A proline juts from a loop near the C terminus of the target, an archaeal TrkA family potassium uptake protein. The starting design, a 72-residue minibinder, laid its helix across this proline and brought a neighboring strand alongside the target's tail. The structures and binding effects described here were all computed, and none was measured experimentally.

Target sequence: MRVLVIGAGKFGVRVIKQLRKNPKLEIIVADPHETPEAVAQGLIPKVDIRAHVTTLNFDEVVEKVRPDFVVLARTLQDWEKTDTPMGTQYVVGMERELTKSDVPVLPLSEDVL

Starting design: MRLRYEGLDAYGRPVLAVEFGGERFRARVYPRQYEKVLRALERLAELLPPEERAEFRRALREFRRSVERAAQ

A model of the two together, with the target as the first chain:
């Protein structure tokens, strides 16, 4: 099963660490940064898809990767740090648009609420 | 990997808690995605160690029942 993980920052590290415990999962990681936290910690050797994934490029990324399952592992703080309109205050509109995809999309959030 | 069905959020959407080795995440599943996510998670259940499958499948059944109620 191929899993596309969108986000390799501090939250993405937590998600990737857990998914990697199952060797039957093939994990493909997307992040706009060359050395996000997951690379900086040596958890993964490199980012597989160097992109800020948004509604503008999601279909292209999915077509290239052909994942069975997409995990969104970006926090609101990650979105707020980008220079794009899609990195603004709240990601609800983005999640709605991505969940219109034919591929299963599971937005994750921290359970420290 | 474990799942728990946590019921509905303030907007009436089903919430899944995803637990891995002491980590816990929340996942919101949008209506367009109910069936696709259920099918993907059923496939994922087949890849789990046998001791994890029963609880995982129980959570999926609870989620599916909730989705079916919402469709009525």

## Step 1: K36L

Lys36, on the binder helix, rested against the target's Asp102 and that proline, Pro104. With K36L the design scored above the start and became the working design. Leucine kept both neighbors, and its compact hydrocarbon side chain probably suited the proline ring better. Elsewhere, binder Arg13 gained a salt bridge to target Glu95.

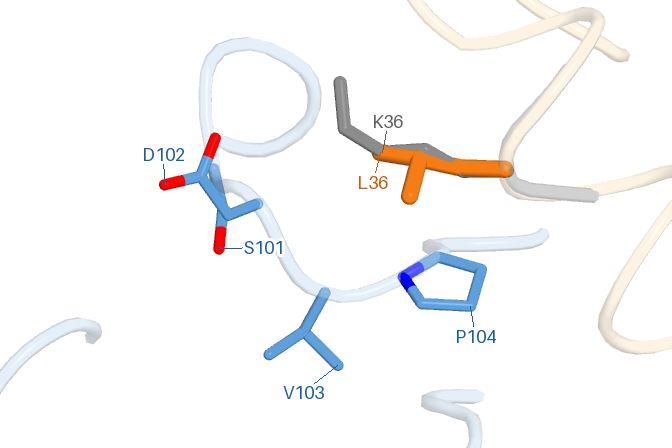
K36L beside target Asp102 and Pro104, with the old side chain gray, the new one orange and target residues blue. Dashes in these pictures mark polar contacts in a single prediction; the text goes by what most predictions agree on, which may be fewer bonds.

## Step 2: F20Y and L36V

Binder Phe20 touched target Gln18 and Leu19, while Leu36 covered Asp102 and Pro104. Changing both was disfavored by the calculation. Tyrosine lost Leu19 and the shorter valine lost Asp102, so either mutation could have been responsible.

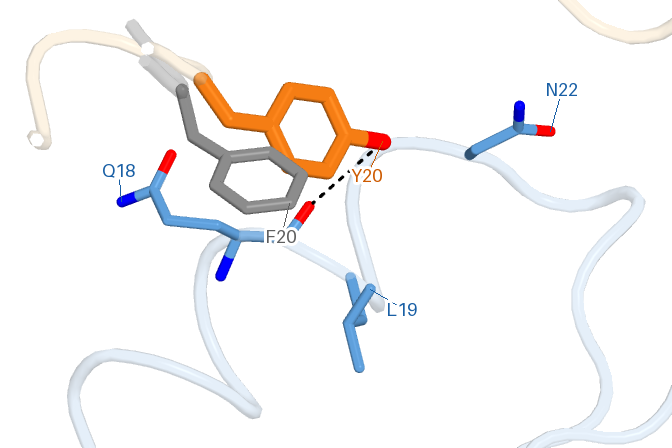
F20Y with target Gln18, Leu19 and Asn22.

## Step 3: E23M and L41V

Binder Glu23 formed a salt bridge with target Arg14 and touched Gln18, and binder Leu41 met target Phe69. The double mutant scored far below the working design. Methionine still lay against Arg14 but could not pair with its charge, and valine fell short of Phe69. Both losses may have mattered.

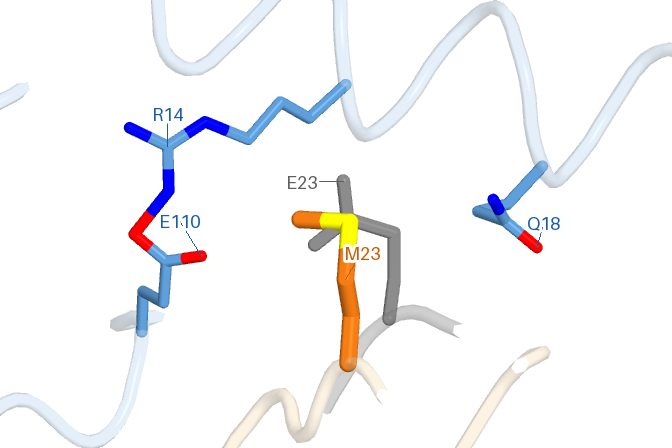
E23M with target Arg14, Gln18 and Glu110.

## Step 4: Q33T

Binder Gln33 hydrogen-bonded to the target backbone at Thr99, Ser101, Val103 and Val105, and leaned on Thr99 and Pro104. Q33T was predicted to diminish binding sharply. Threonine merely touched Thr99, with the hydrogen bonds gone. It apparently lacked the reach and the amide needed to engage this loop.

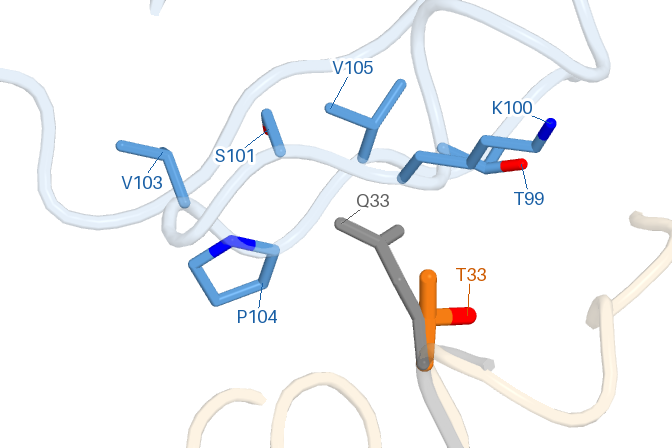
Q33T with target Thr99, Ser101, Val103, Pro104 and Val105.

## Step 5: R32W

Binder Arg32 lay against another positive residue, target Lys100. R32W proved inferior by the score. Tryptophan kept that contact, reached Arg96 and hydrogen-bonded to Thr99, while binder Tyr11 lost target Val92. The local gains leave the result unexplained.

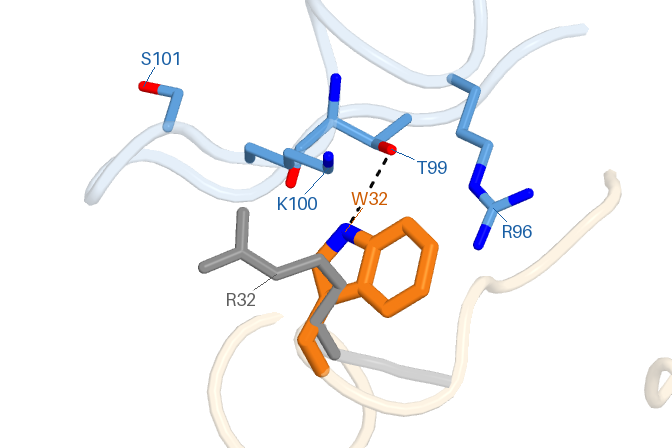
R32W with target Arg96, Thr99 and Lys100.

## Step 6: Q33N

This mutation shortened binder Gln33, the partner of the target backbone between Thr99 and Val105, by one methylene. It scored below the working design, though less severely than threonine. Asparagine retained the hydrogen bonds and packing. The amide probably preserved much of the interaction, perhaps with poorer geometry on the shorter arm.

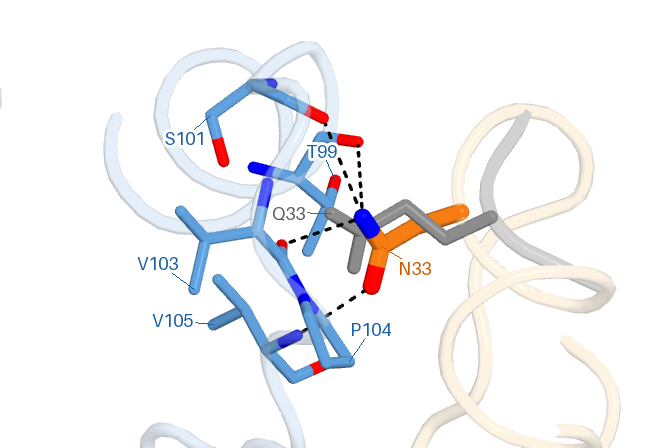
Q33N with target Thr99, Ser101, Val103, Pro104 and Val105.

## Step 7: Y11E and L47Y

Binder Tyr11 touched target Thr88 and Val92. Binder Leu47 lay on target Met1 and Lys24, with a backbone hydrogen bond to Asn22. Together, these mutations were predicted to boost binding, and both were carried forward.

Glu11 had no lasting contact. Tyr47 kept leucine's interactions, spread onto target Asn22 and Leu25, and hydrogen-bonded to the backbone of target Met1. The binder's own Met1 also picked up target Gln18. A hydroxyl-tipped ring plausibly suits this partly polar patch, but neither mutation was tested alone.

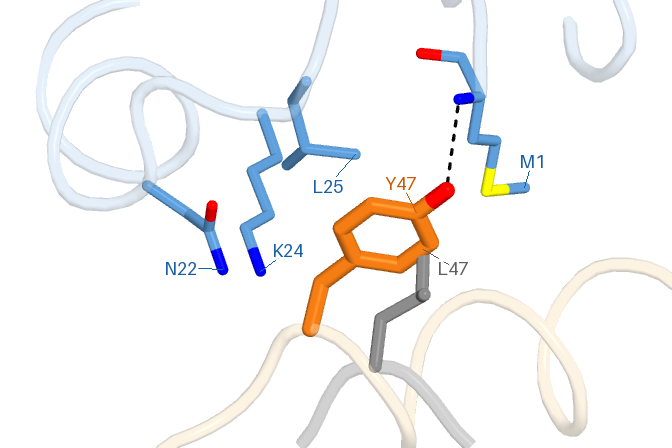
L47Y with target Met1, Asn22, Lys24 and Leu25.

## Step 8: E23K and F25H

Binder Glu23 paired with target Arg14, and Phe25 nestled among target Phe11, Arg14 and Leu108. The calculation disfavored the double substitution. Lysine found a salt bridge with target Glu110 but put a positive charge beside Arg14. Histidine hydrogen-bonded to Arg14 and lost Leu108. Repulsion, reduced hydrophobic packing or both could account for the drop.

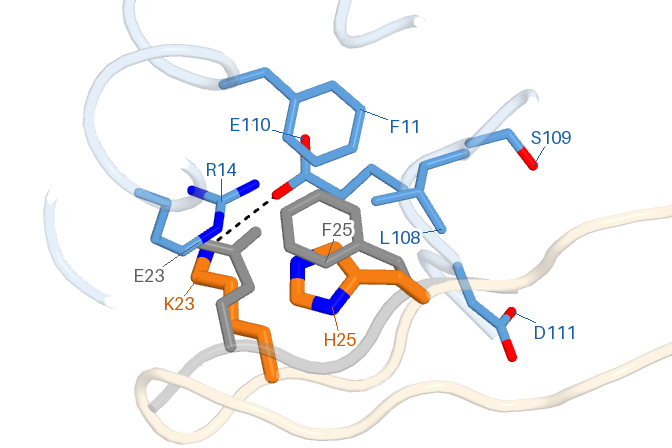
F25H and E23K with target Phe11, Arg14, Leu108 and Glu110.

## Step 9: R26V

Binder Arg26 made main-chain hydrogen bonds to target Ser109 and a salt bridge to Asp111. R26V was markedly inferior by the score. Valine preserved the backbone pairing and touched Asp111, but offered it no countercharge. That was the likeliest cost, although binder Met1 also lost target Gln18.

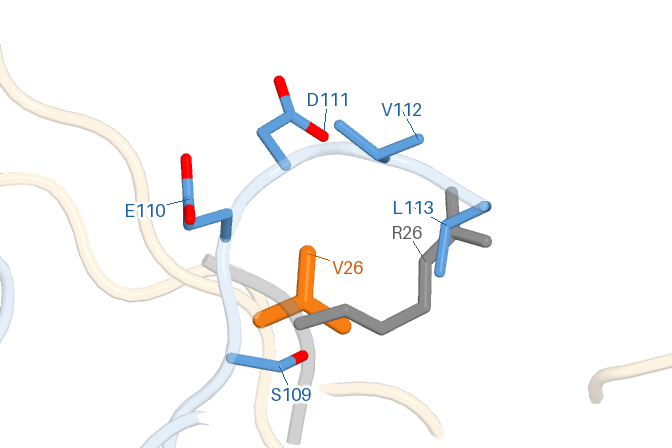
R26V with target Ser109, Glu110 and Asp111.

## Step 10: V37L

Val37, on the binder helix, contacted target Pro104. Lengthening it to leucine scored far below the working design. Leu37 added target Phe69, Val105 and Leu106, yet binder Met1 lost target Gln18 and binder Phe20 lost Arg14. The extra bulk may have shifted the binder in this background, but the local contacts revealed no defect.

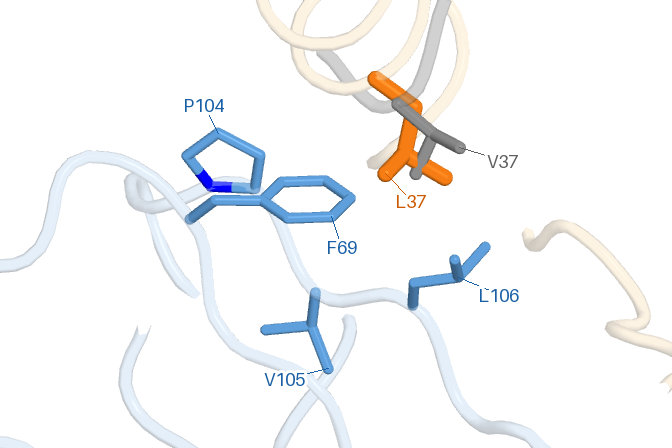
V37L with target Phe69, Pro104, Val105 and Leu106.

## Step 11: F20H and Y30I

Binder Phe20 now bridged target Arg14, Val15, Gln18, Leu106 and Leu108, while Tyr30 lay along Glu95, Arg96 and Thr99. Replacing both was strongly disfavored by the calculation. Histidine left the hydrophobic patch, hydrogen-bonding to Gln18 and touching Lys21. Isoleucine kept Thr99 but traded the charged residues for Leu98 and Pro107. Either broad aromatic face may have been missed.

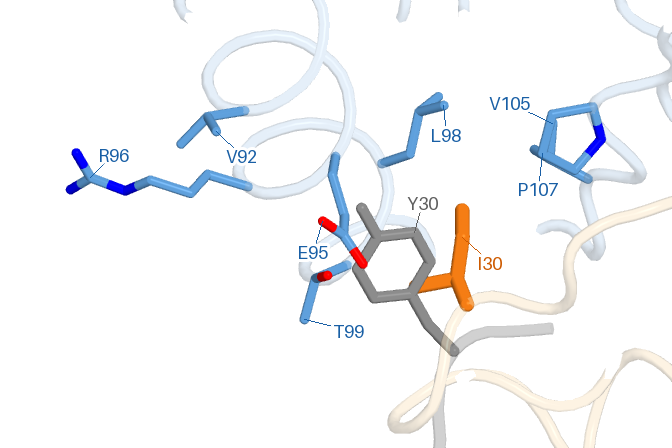
Y30I with target Glu95, Arg96, Leu98, Thr99 and Pro107.

## Step 12: A40E and R43Q

Binder Ala40 sat against target Phe69 and Pro104, and Arg43 touched target Met1 and formed a salt bridge with Asp68. The pair was predicted to diminish binding greatly. No reliable bound arrangement emerged, so new contacts could not be read. A carboxylate in a tight nonpolar spot and the loss of Asp68's partner were both plausible causes.

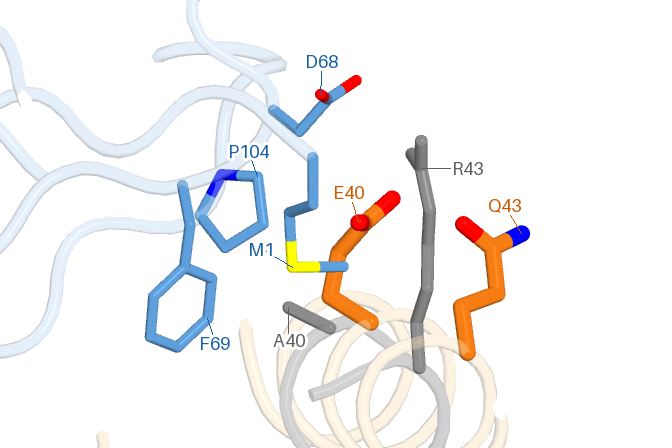
A40E and R43Q with target Met1, Asp68, Phe69 and Pro104.

## Step 13: Q33W

Binder Gln33, hydrogen-bonded to the backbone of target Ser101, Val103 and Val105, was exchanged for tryptophan. The variant was far inferior by the score, and could not be placed on the target with confidence. The indole was probably too bulky for the loop, and it could not reproduce the amide's bonding.

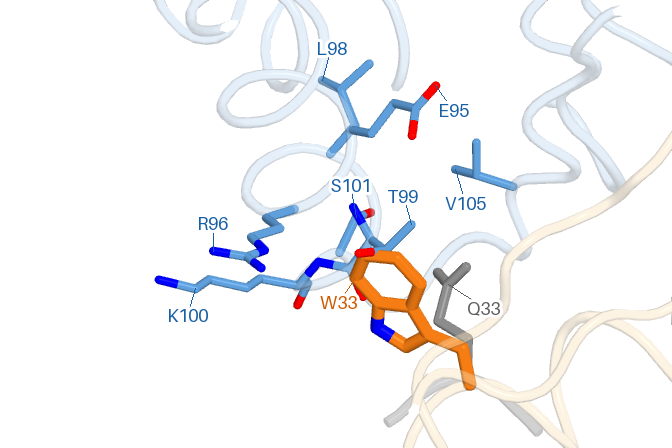
Q33W laid onto the earlier design's pose, with target Thr99, Lys100, Ser101 and Val105.

## Step 14: E23D

This step shortened binder Glu23, the salt-bridge partner of target Arg14, while keeping its charge. The calculation disfavored it. Aspartate maintained the bridge, but binder Met1 lost target Gln18 and binder Phe20 lost Leu106. The shorter reach may have required a small rearrangement, suggesting that charge alone was not enough.

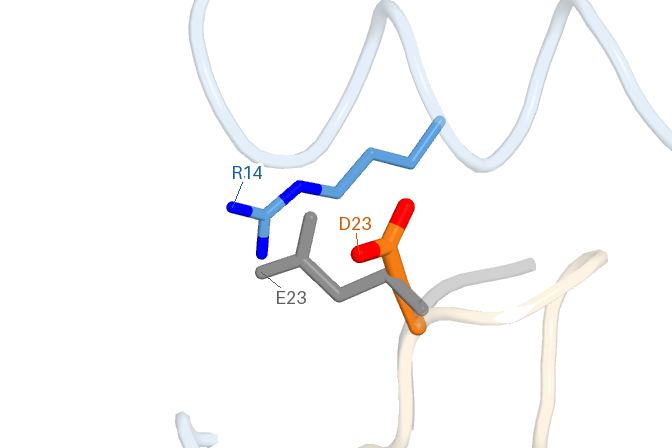
E23D with target Arg14.

## Step 15: V37L and Y47L

Binder Val37 touched target Pro104, and Tyr47 covered target Met1, Asn22, Lys24 and Leu25. Leucine at both positions scored below the working design. Leu37 again reached Phe69 and Leu106, while Leu47 gave up Leu25 and the hydrogen bond to target Met1. Since V37L alone had fared worse still, the decline could not be pinned on losing the tyrosine.

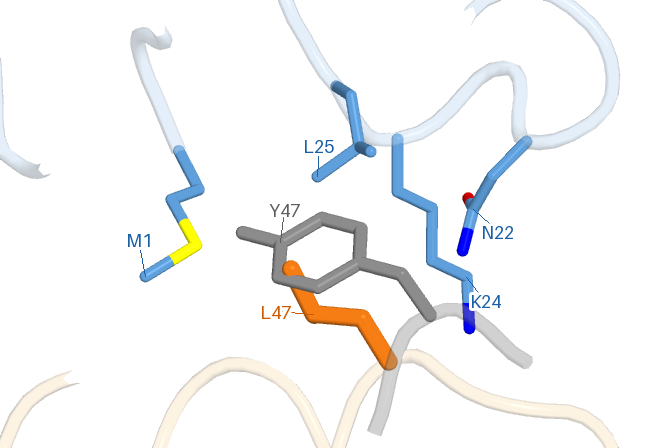
Y47L with target Met1, Asn22, Lys24 and Leu25.

## Step 16: G21Q and Y30T

Gly21, in a binder loop, made backbone hydrogen bonds to target Arg14 and Gln18, and binder Tyr30 rested on Glu95, Arg96 and Thr99. These substitutions were predicted to diminish binding substantially. Glutamine only grazed Gln18 and Lys21, and threonine scarcely reached Thr99. Both sites loosened, so their shares could not be separated.

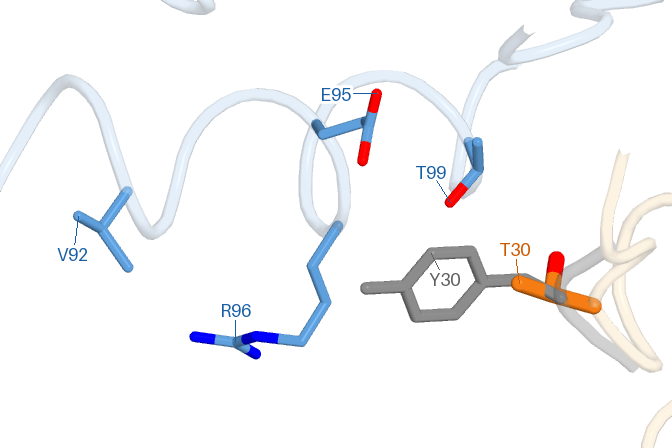
Y30T with target Glu95, Arg96 and Thr99.

## Step 17: G21D and V37L

Binder Gly21 engaged target Arg14 and Gln18 through its backbone, and Val37 lay on Pro104. This combination was superior by the score, and both mutations were kept.

Asp21 preserved the backbone bonds, touched target Lys17 and added a salt bridge to Arg14. Leu37 covered Pro104, Val105 and Leu106, this time without Phe69, and binder Met1 held on to target Gln18. Because V37L alone had been strongly disfavored, G21D made the difference in this background, perhaps by steadying the loop against the basic target helix. Whether leucine contributed anything alongside it remained unknown.

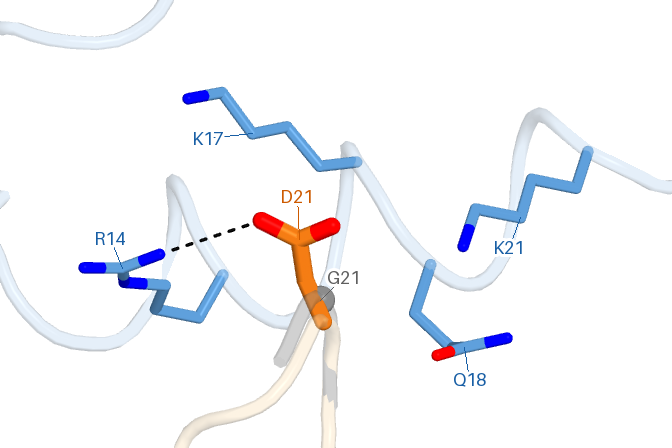
G21D with target Arg14, Lys17, Gln18 and Lys21.

## What the target wants

The best design came from step 17 and carried Y11E, G21D, K36L, V37L and L47Y. It scored far above the start, with a confidently predicted interface.

Final design: MRLRYEGLDAEGRPVLAVEFDGERFRARVYPRQYELLLRALERLAEYLPPEERAEFRRALREFRRSVERAAQ

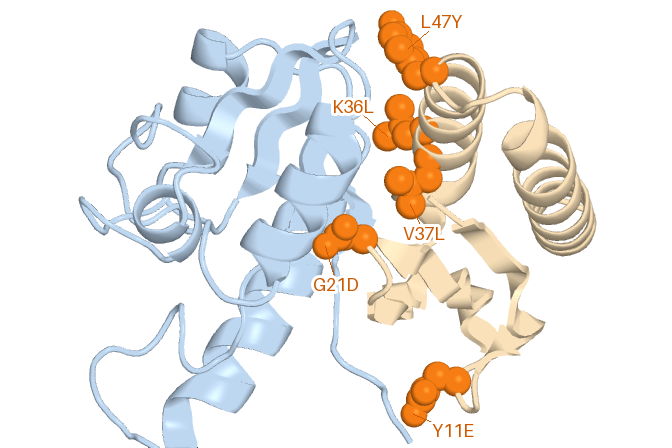
The final complex, with the target pale blue, the binder pale orange and side chains that differ from the start as orange spheres.

The predictions favor an amide at binder position 33, preferably glutamine, to bond with the target backbone around Pro104. They also favor a nonpolar helix face over target Pro104 and Phe69, with leucine at 36 and, less certainly, alanine at 40 and leucine at 41. Leucine at 37 was favored only alongside Asp21.

The preferred charges complement the target's: binder Asp21 and Glu23 at Arg14, Arg26 at Asp111 and, tentatively, Arg43 at Asp68. Binder aromatics cover the broader patches, with Phe20 and Phe25 near target Phe11, Val15 and Leu108, Tyr30 along Arg96 and Thr99, and Tyr47 at target Met1 and Leu25. The evidence for these rings came only from paired mutations.

The calculations argue against shortening or enlarging binder residue 33, shortening or removing the acid at 23, dropping the positive charge at 26 and putting tryptophan at 32. Added local contacts were no guarantee of better predicted binding, particularly when interactions elsewhere slipped.